# Nanobody variants against thiamine-phosphate pyrophosphorylase

The site on thiamine-phosphate pyrophosphorylase from Stappiaceae posed a mixed chemical problem. Its strands carried mostly nonpolar and aromatic side chains, while its loops were rich in aspartate and glutamate. A binder had to cover the greasy surface without stripping water from the nearby carboxylates and leaving them unpaired.

Target sequence: MHPRLYLVTPPTFDLDEFEGQLKQALEGGDIASLLISMPDANEGELQAAAKRLVPLAQANEVAVLIENNTQIMGRSGADGLHVSGTDKDLEDVMQSFPEDRIIGHAGVKTRHDAMVIASMGVDYMFFGLLSLKQEEEPHRKSLDYGSWWSEVFETPCVVLAGTSVSSVDTVAQTGAEFVAVREAVWNHPEGPKAAVEQANAILSTHTLAEVED

Starting nanobody (VHH) sequence: QVQLVETGGGLVQPGGSLRLSCAASGFTLSDYAMGWARQVPGKGLEWVSYIRMSGSAEYQSSVKGRFTISRDNAKSTVYLQMNSLKPEDTAVYYCARYKSGGFLPFYPRGMAYWGQGTQVTVSS

Here is the predicted structure of the unmutated complex.
């Protein structure tokens, strides 16, 4: 078993243009999931994006996660929710969250907080600072948390790569089950298909530990 | 309401074979990734195999080459063919439907619904 790709949308994009880019990425090979993360979008914009992107990704066996908005997750038929925020925000969502949907959490500031969140029963932890300007290499804290988490806990984690596709290798060395990519795919000089192909070639050289062990 | 019923377990000698069946109802089988997990006495659940909606399959390293998962969407049934059985394969085997999207295929936490299980015993 090797790590898999976790795509993240740009924070803003033209929907017609991005749908074309996503189709190209999906042609590049294996993708585990797509996170729709549009922090400055109003609900109408998020709903319109989800309406078009969710079925496109799902037709290619890509799980779709909506950031924070449970109503749009439900209305769009998305596979789950990515909760960025406090443990109280997560607790509120989980009180009535459907058991057959994926729930993940991002934005922990300390290792203790990560452990508290994981004890609540989330499906994955996300280590990455989507709101910061990204550099060619992954953020150091994200790598440190990914390495620590992967050695200590069975709950899967996702670590955000840098803007270069080669940074996928750095993230994969942490043992994280998923490597999140945003700029590395959408800003790749050879286009999204080539970016996904190159990223998967890198990931195929890594081996994950067996979960029950 | 989602229902999964496993059958085909039993007692078999080492080197023997069994075929497990999982009858699914309450949902459209073709819309979901499906899998098998097992529970060895005194241990937690461990993932055994899964099969994507497309029909592609993955296996835990200890069973790869010996076990084959398959699906028949028209009959709403999932199968696990188990060959070259070993004493360490002794467990209760559960059929499972994955959480939406099949995102966590290698982990019991990615499974949302289970059947009652079927006992497989491999003993001399």
């Amino acid at each position: 078993m090797h790590p898999r790709l976790y795509l993240v949308t740009p924070p803003t994009f033209d929907l017609d243009e991005f749908e074309g880019q996503l189709k190209q990425a999906l042609e590049g090979g294996d993708i585990a999931s797509l996170l729709i993360s549009m922090p400055d979008a109003n609900e109408g914009e998020l709903q319109a994006a989800a309406k078009r992107l969710v079925p496109l990704a799902q037709a290619n066996e890509v799980a779709v996660l909506i950031e924070n908005n449970t109503q749009i997750m439900g209305r769009s038929g998305a596979d789950g929710l990515h909760v960025s925020g406090t443990d109280k925000d997560l607790e509120d969502v989980m009180q009535s969250f459907p058991e057959d949907r994926i729930i993940g959490h991002a934005g922990v500031k300390t290792r203790h907080d990560a452990m508290v969140i994981a004890s609540m029963g989330v499906d994955y932890m996300f280590f990455g600072l989507l709101s910061l300007k990204q550099e060619e290499e992954p953020h150091r804290k994200s790598l440190d948390y990914g390495s620590w988490w992967s050695e200590v806990f069975e709950t899967p984690c996702v670590v955000l790569a840098g803007t270069s596709v080669s940074s996928v290798d750095t993230v994969a060395q942490t043992g994280a089950e998923f490597v999140a990519v945003r700029e590395a795919v959408w800003n790749h000089p050879e286009g999204p298909k080539a970016a996904v192909e190159q990223a998967n070639a890198i990931l195929s050289t890594h081996t994950l530990a067996e979960v029950e062990d | 309401q989602v229902q999964l019923v496993e059958t085909g377990g039993g007692l078999v000698q080492p080197g023997g074979s069994l075929r497990l069946s999982c009858a699914a109802s309450g949902f459209t089988l073709s819309d979901y990734a499906m899998g098998w997990a097992r529970q060895v006495p005194g241990k937690g659940l461990e993932w055994v195999s899964y099969i994507r909606m497309s029909g592609s399959a993955e296996y835990q390293s200890s069973v790869k080459g010996r076990f084959t998962i398959s699906r028949d969407n028209a009959k709403s049934t999932v199968y696990l063919q188990m060959n070259s059985l070993k004493p360490e394969d002794t467990a209760v085997y559960y059929c499972a439907r994955y959480k939406s999207g099949g995102f966590l295929p290698f982990y019991p936490r990615g499974m949302a619904y289970w059947g009652q299980g079927t006992q497989v015993t491999v003993s001399s």

All structures and binding effects here were model predictions, and experiments might show something different. Residues were numbered sequentially along each chain, without an antibody numbering scheme. Each mutation was made on the parent, the best design up to that round.

## Round 1: G101→N

In the binder's CDR3, G101 made a backbone hydrogen bond to target D79. With asparagine there, predicted binding was enhanced, and the mutant became the parent.

N101 only grazed target E61. Binder G102 gained a backbone hydrogen bond to target R4, and binder K99 shifted its packing from target D123 to R101 and I102. Hydrogen bonds to target D79 were lost, as was binder S54's backbone bond to E61. Asparagine is less flexible than glycine, so the benefit may have come from reshaping the loop.

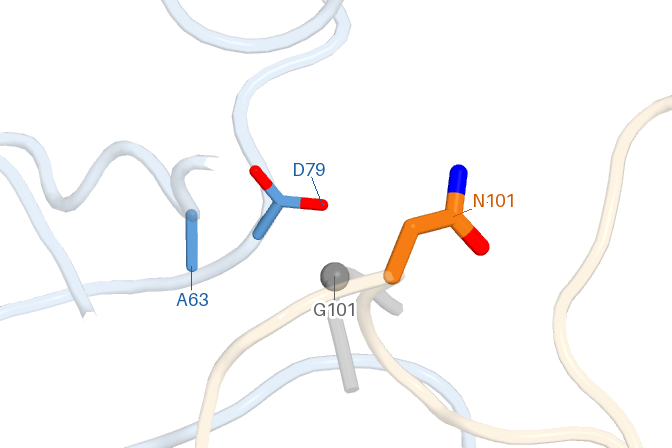
Close-up of G101→N, with the old residue in gray, the new side chain in orange, and target A63 and D79 in blue. Each close-up shows one of several predicted models, with close polar atoms joined by dashes; some don't hold up in repeat predictions, and the text doesn't count them.

## Round 2: A112→H

The methyl group of CDR3 residue A112 rested on target D100. Against the parent, A112→H likely lost on predicted binding and was set aside.

H112 contacted target E99 and D100 and hydrogen-bonded to the E99 backbone. However, binder R97 lost its salt bridge to D100, and binder L104 and R109 left target P156. The larger ring probably disturbed more than it added.

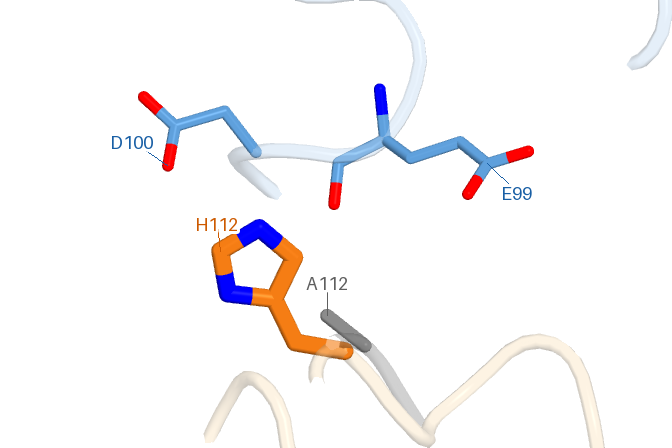
A112→H beside target E99 and D100.

## Round 3: R109→W

R109 in CDR3 hydrogen-bonded to the backbone of target V122 and lay along D123, T155 and P156. The computed binding call for R109→W was a large loss, so arginine stayed.

W109 met target E154, P156 and V211, with no bond to V122. The rigid, neutral indole seemed a poor substitute for a flexible cation that could reach the backbone beside an aspartate.

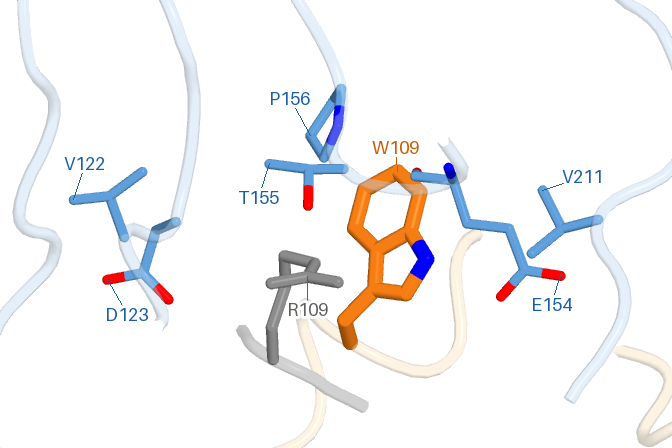
R109→W with target V122, D123, E154, T155, P156 and V211.

## Round 4: Y113→F

The binder was altered by Y113→F in CDR3, where tyrosine had leaned on target E99 and D100 and hydrogen-bonded to D100. Its modelled grip was thereby tightened, and the mutation was carried forward.

F113 kept the packing and gave up the hydrogen bond. The contacts did not explain the gain, though the hydroxyl may have cost more to desolvate than its bond repaid.

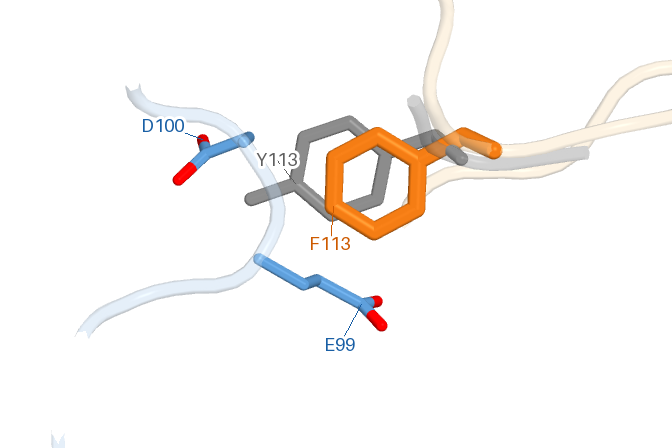
Y113→F next to target E99 and D100.

## Round 5: R97→M

R97, at the start of CDR3, formed a salt bridge with target D100. The binder with R97→M was predicted to underperform the parent by a wide margin and was dropped.

No reliable bound structure emerged. Methionine offers length without charge, so the missing ion pair was the likeliest cause.

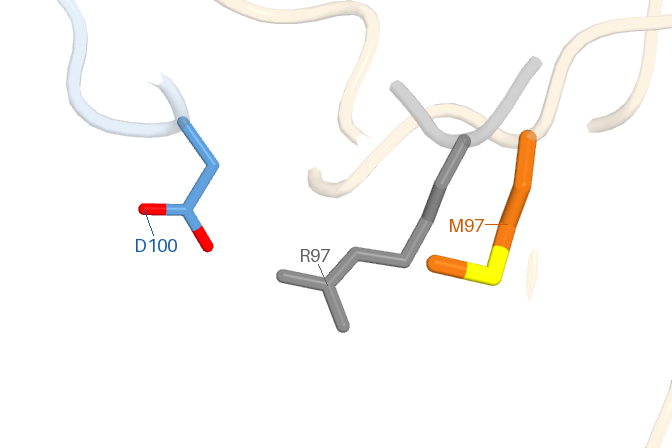
R97→M and target D100.

## Round 6: F103→M

F103 in CDR3 sat among target Y6, A32, S33, A63, L65, I102, Y124 and F178, mostly strand residues. In the methionine mutant, predicted binding was greatly diminished, and the parent stood.

M103 occupied the same patch but no longer reached A32 or A63, and binder S54 lost a hydrogen bond to target E61. A thin, flexible chain probably filled this largely nonpolar space less well than a flat phenyl ring.

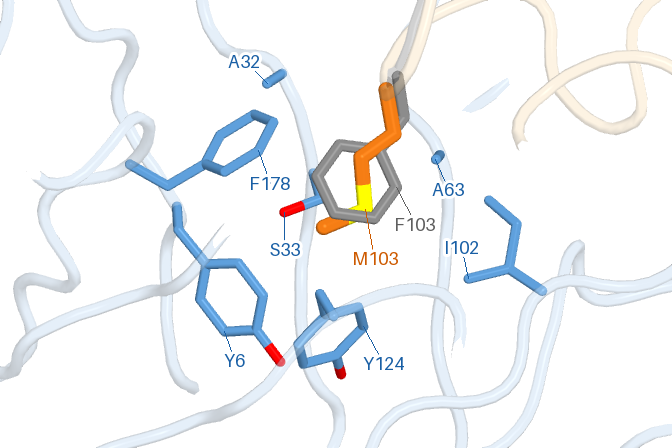
F103→M among target Y6, A32, S33, A63, I102, Y124 and F178.

## Round 7: L104→F

The next CDR3 residue, L104, nestled against target P156 and F178. Against the parent, L104→F likely lost heavily on computed binding, so leucine was retained.

The variant could not be placed on the target with confidence. Both side chains are hydrophobic, which suggested a problem of size or shape.

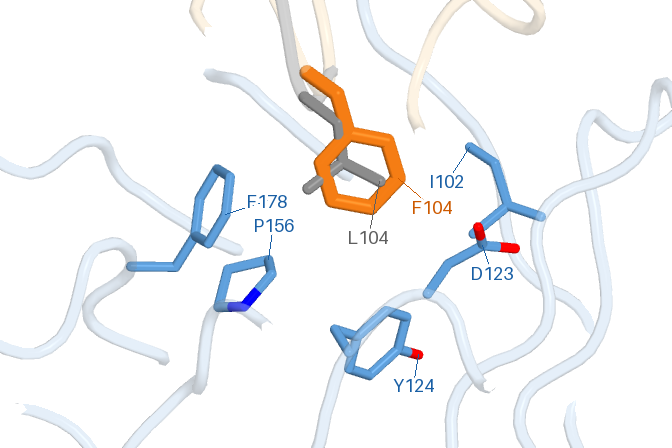
L104→F with target I102, D123, Y124, P156 and F178.

## Round 8: F106→G

F106 in CDR3 covered target M1. The predicted binding call for F106→G was a loss, and the mutation was discarded.

G106 made only glancing contact with target M1 and V211. Binder Y107 picked up target E177, while binder R109 left target P156. Removing the ring presumably sacrificed useful nonpolar burial and may have loosened the loop.

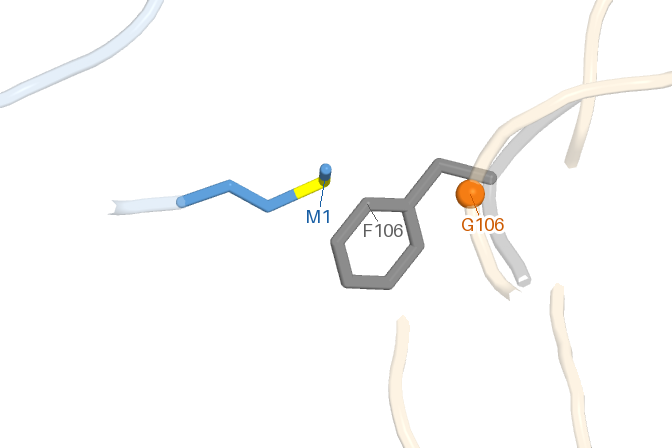
F106→G near target M1.

## Round 9: R97→Y

The binder was altered by R97→Y, replacing the CDR3 salt-bridge partner of target D100. Its predicted grip was thereby sharply loosened, and the parent was kept.

The complex was too uncertain to read contacts from. Tyrosine can donate a hydrogen bond but, like methionine, is neutral, so both results pointed to a need for positive charge.

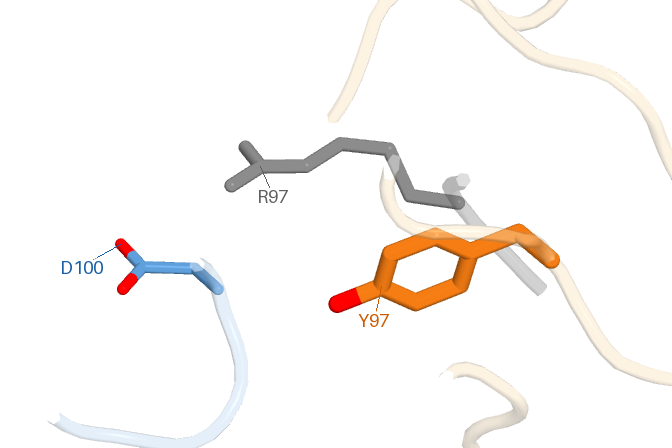
R97→Y beside target D100.

## Round 10: F103→H

Histidine replaced the CDR3 phenyl ring that lay against target Y6, I102, Y124, F178 and their neighbors. The binder with F103→H fell far short of the parent in predicted binding and went no further.

It had no dependable placement. Methionine had kept the nonpolar character and histidine kept a ring, but this patch appeared to need both together.

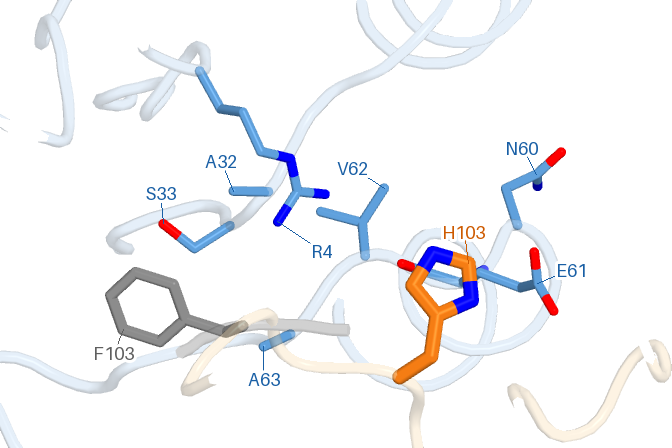
F103→H laid onto the parent's pose, with target R4, A32, S33, N60, E61, V62 and A63.

## Round 11: K99→S

K99 in CDR3 ran along target D100, R101 and I102 and formed a salt bridge with D123. With serine substituted, computed binding was strongly diminished, so lysine remained.

The binding mode was unresolved. Being short and neutral, serine probably supplied neither the packing nor the ion pair.

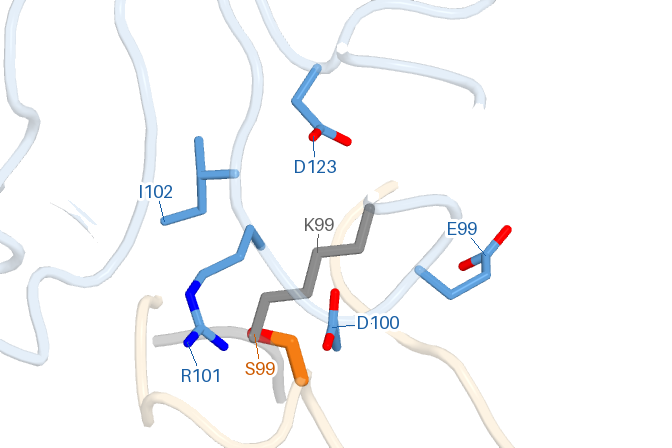
K99→S with target E99, D100, R101, I102 and D123.

## Round 12: S100→Y

The small CDR3 residue S100 was tucked against target D79. Compared with the parent, S100→Y likely lost by a wide margin on predicted binding and was rejected.

No trustworthy complex was obtained. Crowding by the bulky ring was a plausible but unconfirmed cause.

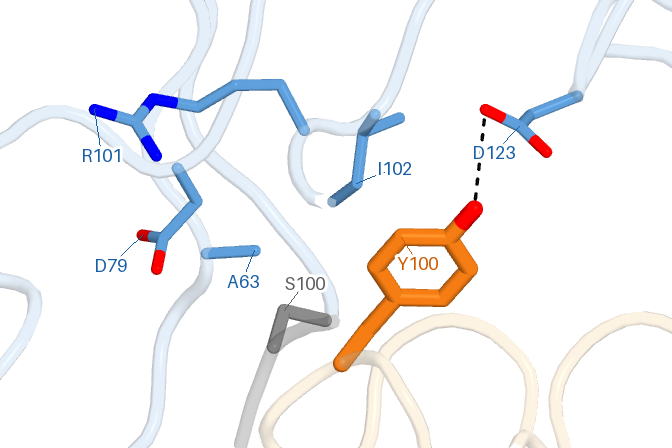
S100→Y among target A63, D79, R101, I102 and D123.

## Round 13: S54→R

In CDR2, S54 held target E61 through backbone and side-chain hydrogen bonds. The modelled binding call for S54→R was a large loss, leaving the parent unchanged.

R54 still touched E61 but hydrogen-bonded to the backbone of target A59 instead, and no salt bridge formed. Serine's short-range geometry apparently mattered more than an opposite charge nearby.

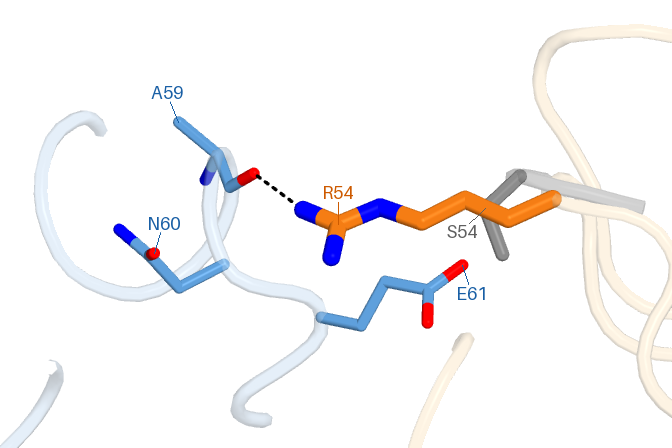
S54→R near target A59, N60 and E61.

## Round 14: P105→L

The binder was altered by P105→L in CDR3, where proline had only brushed target R4. Its predicted grip was thereby greatly tightened, and this variant became the parent.

L105 itself still only brushed R4. Elsewhere, binder L104 reached target I102, binder Y107 reached target E177, and framework L45 formed a backbone-to-backbone hydrogen bond with target D213. Binder F103 lost target A63, and binder R109 lost a hydrogen bond to target T155. The effect looked indirect: releasing proline's backbone constraint may have let neighboring residues seat better.

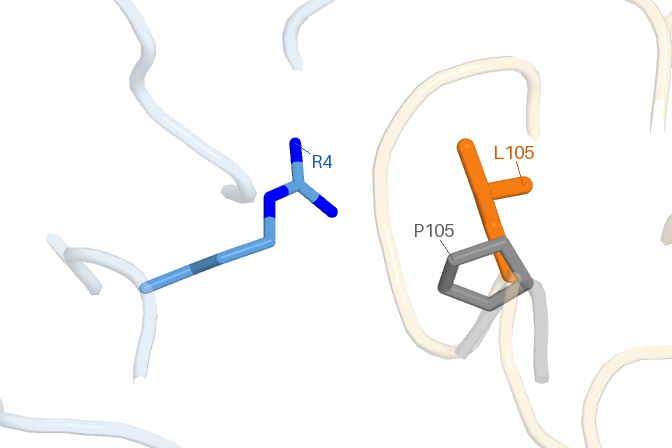
P105→L and target R4.

## Round 15: K99→W

CDR3 residue K99 still paired with target D123 and lay across D100, R101 and I102. The binder with K99→W was predicted to underperform the parent severely and was not kept.

Its position on the target was uncertain. A small and a large neutral replacement had both fared poorly, suggesting that lysine's charge and slender reach were what counted.

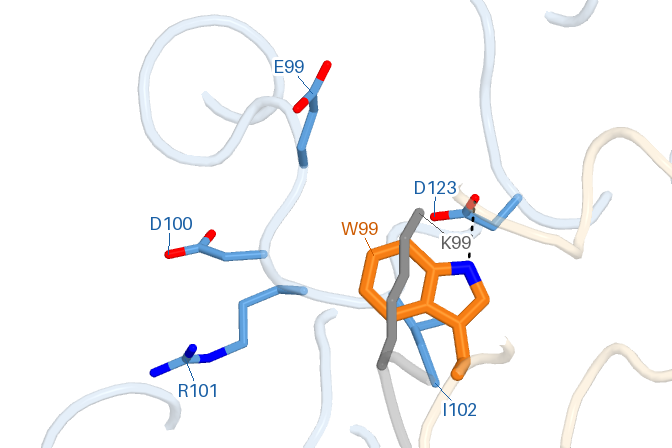
K99→W with target E99, D100, R101, I102 and D123.

## The best design: G101→N/P105→L/Y113→F

The round 14 variant ranked highest. It was predicted to bind far better than the start, and its interface was modelled with confidence.

Final sequence: QVQLVETGGGLVQPGGSLRLSCAASGFTLSDYAMGWARQVPGKGLEWVSYIRMSGSAEYQSSVKGRFTISRDNAKSTVYLQMNSLKPEDTAVYYCARYKSNGFLLFYPRGMAFWGQGTQVTVSS

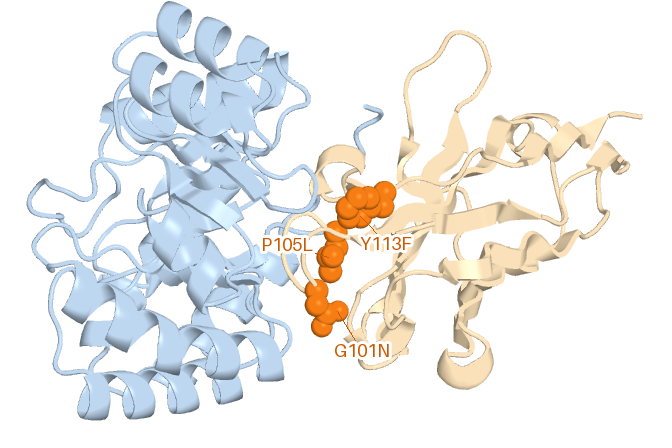
The whole final complex, with the target in pale blue, the binder in pale orange, and the side chains of G101→N/P105→L/Y113→F as orange spheres.

## What this target wanted from a binder

The predictions favored a CDR3 that placed nonpolar side chains on the strands and cations against the acidic loops. The nonpolar part relied on a phenyl ring at binder position 103 and leucine at 104, with F106 covering target M1. Around it, binder R97 paired with target D100, binder K99 with target D123, and binder R109 bonded to the backbone of target V122. Small serines were preferred at binder position 54, facing target E61, and at 100, facing target D79. The predictions also favored asparagine over glycine at binder position 101 and leucine over proline at 105, probably for loop shape, and phenylalanine over tyrosine at 113.

They disfavored neutralizing those cations, stripping the ring from 106, making 103 polar or nonaromatic, and adding bulk at 54, 100, 104 or 112. A new contact was not enough when it came at the expense of an existing salt bridge or well-placed hydrogen bond.